Designing a minibinder against an inhibitor of trypsin and Hageman factor

The target, an inhibitor of trypsin and Hageman factor from Lamiales: MLIYFLSTCINICTLTGKKYKSEWPELVGLPGPQCKATIERDNPTVVVVLVPPPGWIDRDFCCNRVYVFLDDGGLCLFAPKLG

The starting 94-residue minibinder: PPDLSPEEEEEVLREITRKMYEALASGNVSDEDQEEIQELVDKKYGPDVEIIYDPDAEEPEFDVEVPGDSRRARRIRREFRRYQRYLRMALRYQ

Predicted starting complex, target first:
């Protein structure tokens, strides 16, 4: 288990066994910091990256990352999910 | 031009973006969806700005038609297309 390397992209999801929550449709409309806190509580294996417009994201898929897309006002636009 | 506060402008743009996202993600962009989005675009940008949607395109997405090539017209196109690129990025990861 590579807990202290959680900032590194992990593209093999079998390491976690998929027992943690991976999608948060209930967070749409909530502030980014609240979304981050909730996601990290529900899934301790991920790092949340807040993406305000005109933000950018990496094109790879990461099992230890959740993007939260925010509007200009800092509210969650789209249901966050693992990747 | 509409008389919105900066906070109101952000709120309307957020709602435009969310409605476009939900309509595209559903796979079935209705006439009602387009009318609702057009009303918000009228509110944010003015009645001379028209949304464009072609359901038969290879990658259907929204665009805008703005008359002329003034500074205002270029700003509207740039802002809308910035959010379209952002929205497309999000759709690919959903």

The target site includes the loop from P52 to R59, the stretch of strands and loops from Y67 to K81, and V28 and G29. All structures and binding outcomes here come from computed models of the complex, not from measurement. The starting binder has no reliable pose on the target. Each mutant is compared with the parent sequence, meaning the best design so far, and substitutions always refer to the binder.

Would ordering L13W/R82K/Y83F/Y86H give me a better binder than I have now? No, it is predicted to be worse. These substitutions, one in helix 1 and the rest in helix 3, leave the binder without a settled pose, so no contacts explain the decline.

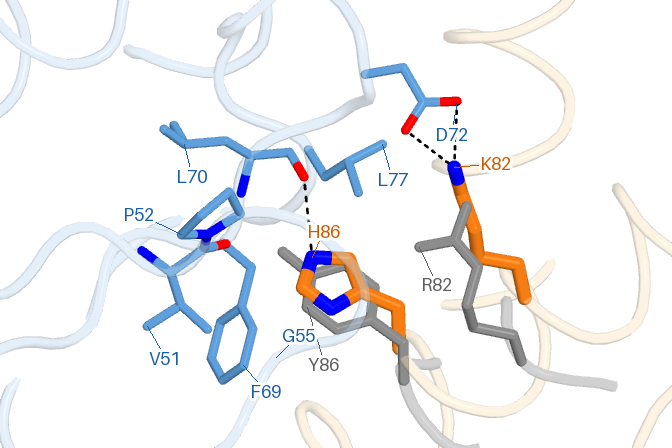
Y86H and R82K near target V51, G55, F69 and D72, with old side chains gray, new ones orange and target residues blue. The close-ups each come from a single predicted structure, whose polar contacts are dashed; some don't hold up in repeat predictions, and the text doesn't count them.

Would E79M/Y86S be a step backward? No, the model calls it a step forward, and it becomes the parent sequence. Helix 3 now docks, with S86 hydrogen bonding to the backbone of target G55 and M79 just grazing target D72. A small serine may let the helix approach the loop, though this mutant cannot separate the two substitutions.

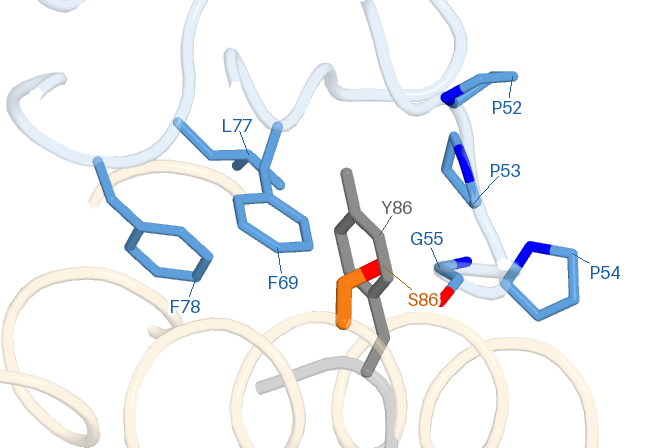
Y86S near target P52 to G55, F69, L77 and F78.

I'm planning to introduce S86R. What happens to binding? Predicted binding decreases. The serine's hydrogen bond to target G55 gives way to an uncertain pose, suggesting that arginine is too long for this spot.

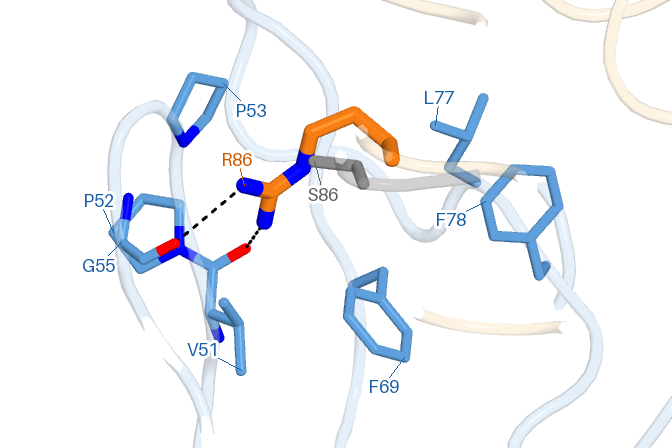
S86R near target V51, P53, G55 and F69.

Is E50K worth ordering for a better binder? Yes, it is predicted to improve, and it is carried forward. Neither glutamate nor lysine at this position in the binder's first strand touches the target steadily, so the contacts do not explain the gain.

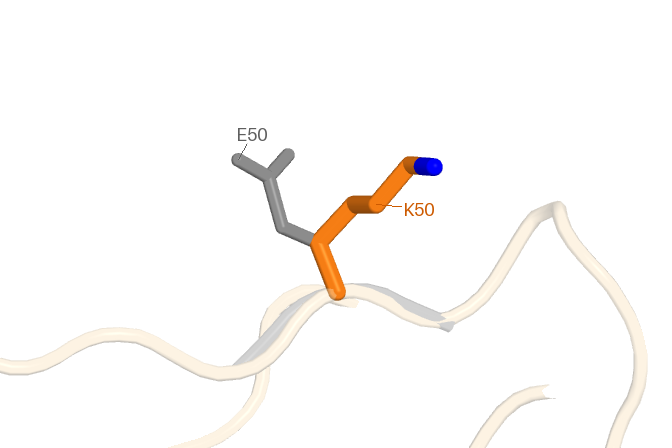
E50K, with no target residue close enough to be drawn.

Would Y21I/Y83W/R85Q/M89W set this binder back? Yes, modelled binding worsens greatly, and no dependable pose remains. In the parent sequence, Y21 rests on target F78, Y83 hydrogen bonds to target D72, R85 hydrogen bonds to the backbone of target P54 and G55, and M89 lies against target I57 and F69. With so much disturbed at once, no single substitution can be blamed.

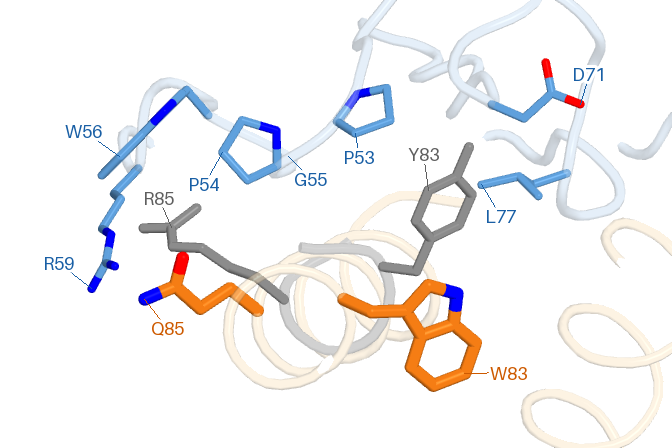
Y83W and R85Q laid onto the parent's pose, near target P53 to W56, D71 and L77.

What happens to binding if I introduce Y93M? It is predicted to fall sharply. Y93, at the end of helix 3, lies against target I57, and with methionine the model cannot place the binder reliably. A flexible chain may be a poor replacement for a flat ring here.

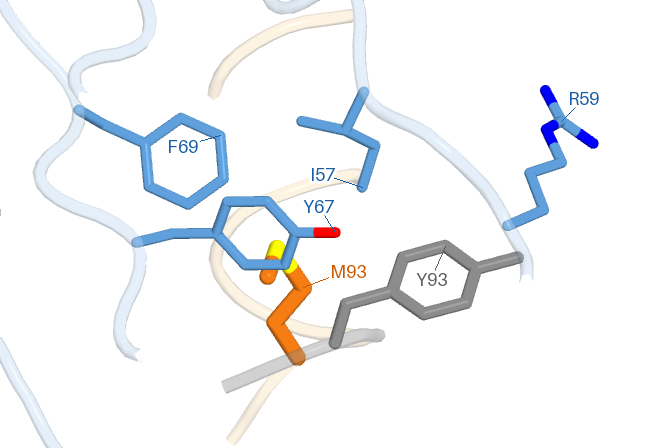
Y93M laid onto the parent's pose, near target I57, R59, Y67 and F69.

Would ordering T17M give me a better binder? Yes, by prediction, and it joins the parent sequence. In helix 1, threonine touches target F78, while the longer, nonpolar methionine also reaches L77, which plausibly explains the gain. Elsewhere, binder R82 leaves target P53, Y83 stops packing on target D72, and R85 moves away from the like charge of target R59.

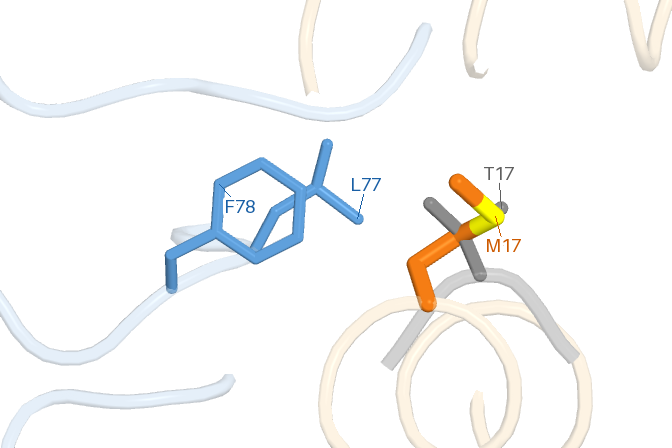
T17M near target L77 and F78.

Would E10V/E39D/K44N/Q84L be a step backward? No, predicted binding improves, and all four are kept. Only V10, in helix 1, gains a steady contact, against target D71. Removing a negative charge near that aspartate may help, but its share is not isolated. Binder Y83 packs on target D72 again and R85 returns toward target R59, while binder R14, M17 and Y93 lose their packing on target D71, L77 and Y67, respectively.

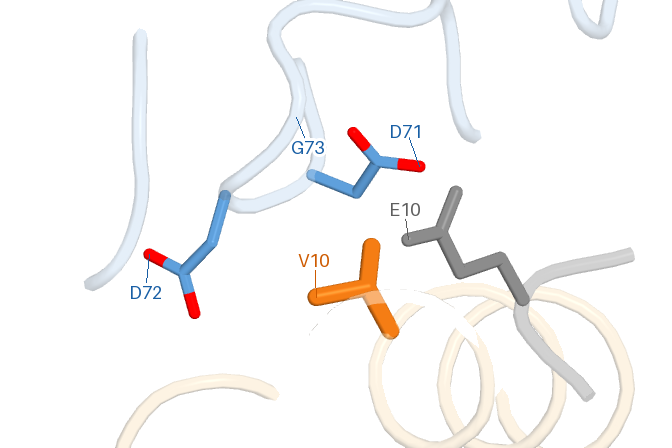
E10V near target D71, D72 and G73.

I'm planning to introduce Y93F. What does binding do? In the model it stays about where it is, so the parent sequence stands. Phenylalanine keeps the contact with target I57 and gives up the one with R59. Taken with Y93M, this suggests that the ring matters more than its hydroxyl.

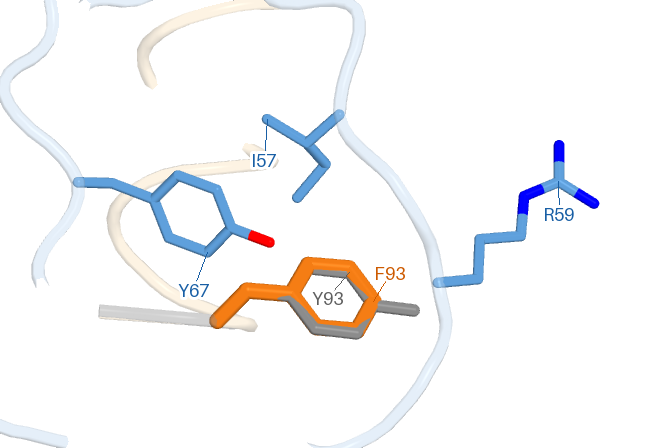
Y93F near target I57, R59 and Y67.

Would Y83F give me a better binder than I have now? No, it is predicted to be far worse. The ring still sits against target P53, D71, D72 and L77, but the hydrogen bonds to the backbone and side chain of D72 disappear. Unlike at position 93, the hydroxyl here appears crucial.

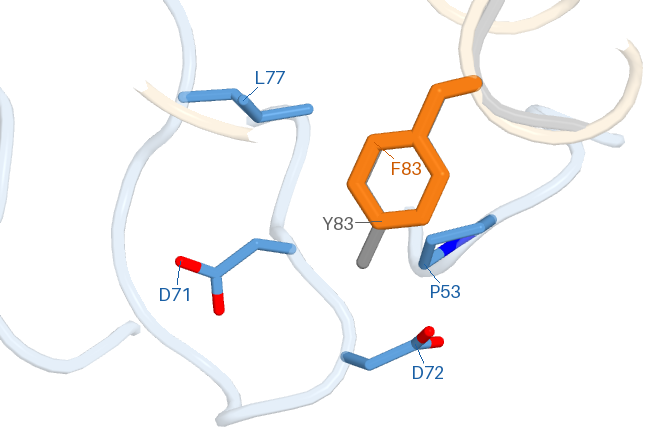
Y83F near target P53, D71, D72 and L77.

Would V10H/R14A/Y83V/R85I be a step backward? Yes, a large one by prediction, with no trustworthy pose left. The mutant replaces V10 and the salt-bridging R14, both of which meet target D71, along with the hydrogen-bonding Y83 and R85. Given Y83F, losing the tyrosine might suffice, so little can be concluded about the others.

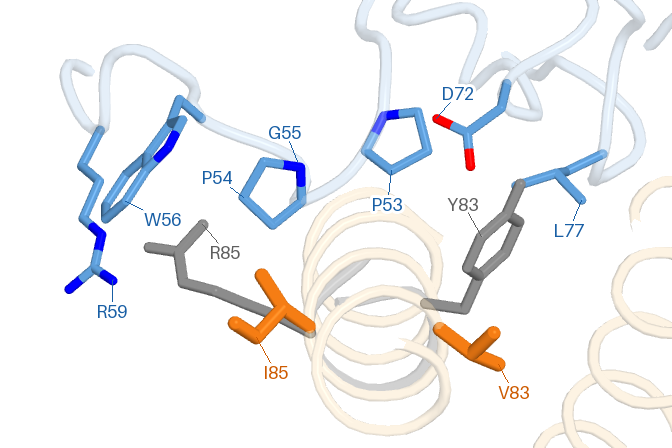
R85I and Y83V laid onto the parent's pose, near target P53 to W56, D72 and L77.

What happens to binding with Y21F? Computed binding is essentially unchanged, and the substitution is not kept. Either ring in helix 1 rests on target F78, so the hydroxyl seems dispensable.

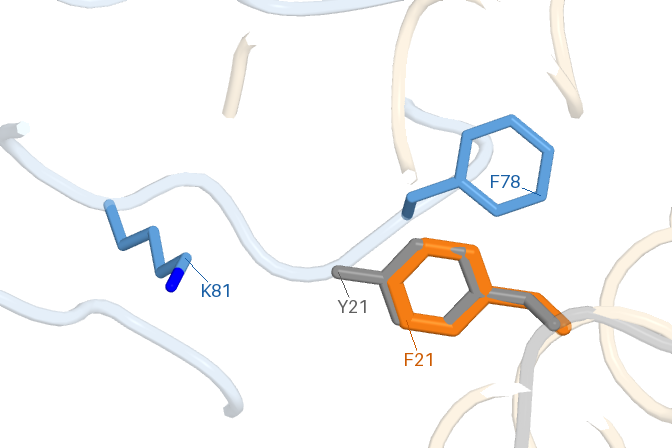
Y21F near target F78 and K81.

Would ordering Y21F/R82V improve on the parent sequence? No, the prediction is far worse, and the pose becomes uncertain. Since Y21F alone makes little difference, R82V is the likely cause. The arginine lies along target P54 and forms a salt bridge with D72, which a short, uncharged valine cannot do.

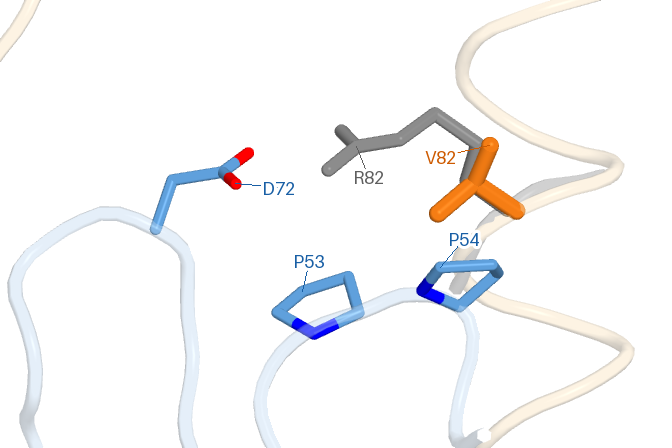
R82V laid onto the parent's pose, near target P53, P54 and D72.

Would S86Y, restoring the starting residue, be a step backward? Yes, modelled binding worsens greatly. Tyrosine trades the hydrogen bond to target G55 for one to the backbone of V51 and presses against V51, P52, P53 and F69. Binder M89 gains a contact with target G55, but R82 loses its packing on target P54, Y83 its packing on P53, and R85 its hydrogen bond to P54. The bulky ring seems to make its own contacts at its neighbors' expense.

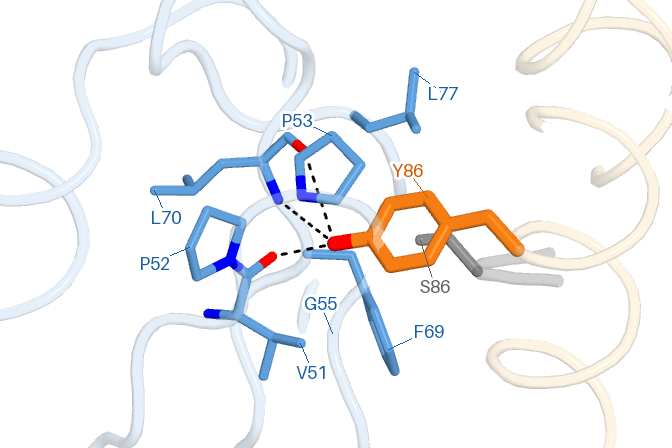
S86Y near target V51, P52, P53, G55 and F69.

I'm planning to introduce Y83W by itself. What happens to binding? It is expected to decrease. Tryptophan still touches target D71, D72 and L77 and hydrogen bonds to D72, but loses the P53 contact and the bond to the D72 backbone. Retaining some hydrogen bonding may be why it suffers less than phenylalanine.

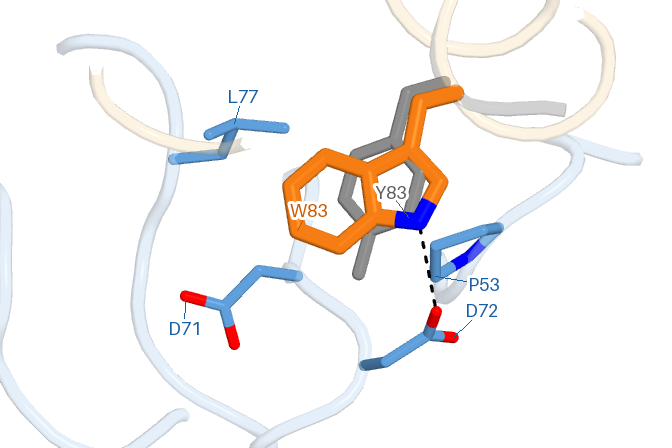
Y83W near target P53, D71, D72 and L77.

Would ordering A90P give me a better binder? No, a far worse one is predicted, with no settled pose. Alanine fits against target F69 and F78. Proline lacks the backbone NH that a helix needs and probably distorts helix 3 where it meets those rings.

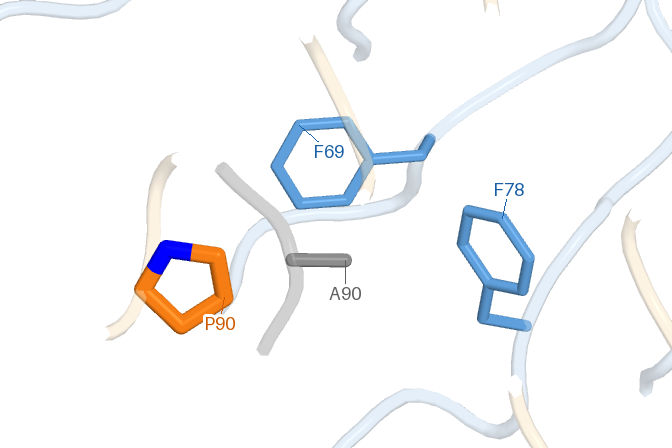
A90P laid onto the parent's pose, near target F69 and F78.

Would V10A/S86W set the design back? Yes, predicted binding drops steeply and the binder can no longer be placed reliably. The substitutions shorten the side chain touching target D71 and replace the serine bonded to target G55. Tryptophan's bulk is the natural suspect after S86R and S86Y, although V10A may contribute.

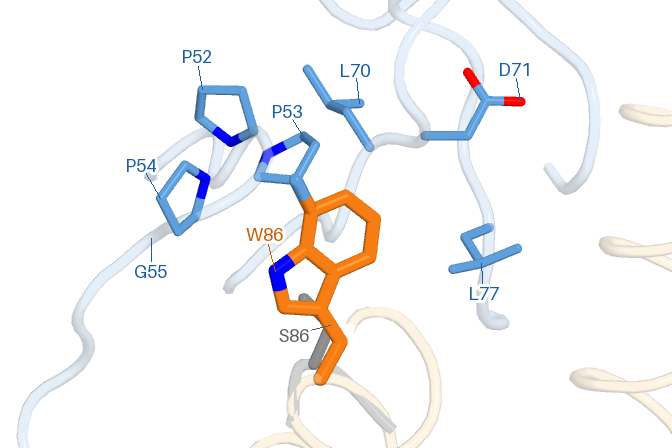
S86W near target P52 to G55, D71 and L77.

The best design overall carries E10V/T17M/E39D/K44N/E50K/E79M/Q84L/Y86S. It has a confidently modelled interface and is predicted to bind far better than the start.

Its sequence: PPDLSPEEEVEVLREIMRKMYEALASGNVSDEDQEEIQDLVDKNYGPDVKIIYDPDAEEPEFDVEVPGDSRRARRIRRMFRRYLRSLRMALRYQ

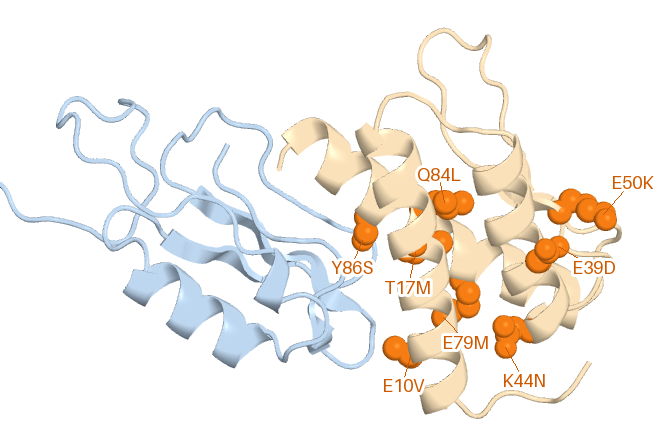
The final complex, with the target pale blue, the binder pale orange and side chains that differ from the start as orange spheres.

The predictions favor a binder that presents helices 1 and 3 to this site. Around the target's acidic D71 and D72, they favor tyrosine at binder position 83, hydroxyl included, and a salt-bridging arginine at 82. Binder R14 also pairs with target D71 and V10 touches it, though neither is tested alone. The target loop around G55 appears to want a small hydrogen-bonding serine at 86, with binder R85 bonding to the same backbone.

On the nonpolar surface formed by target I57, F69 and F78, the models favor methionine at binder position 17, an aromatic ring at 21 and 93, and a helix-friendly alanine at 90, with L87 and M89 adding contacts. They argue against bulk at 86, replacing Y83, removing the long charged side chain at 82, losing the ring at 93, and putting proline at 90.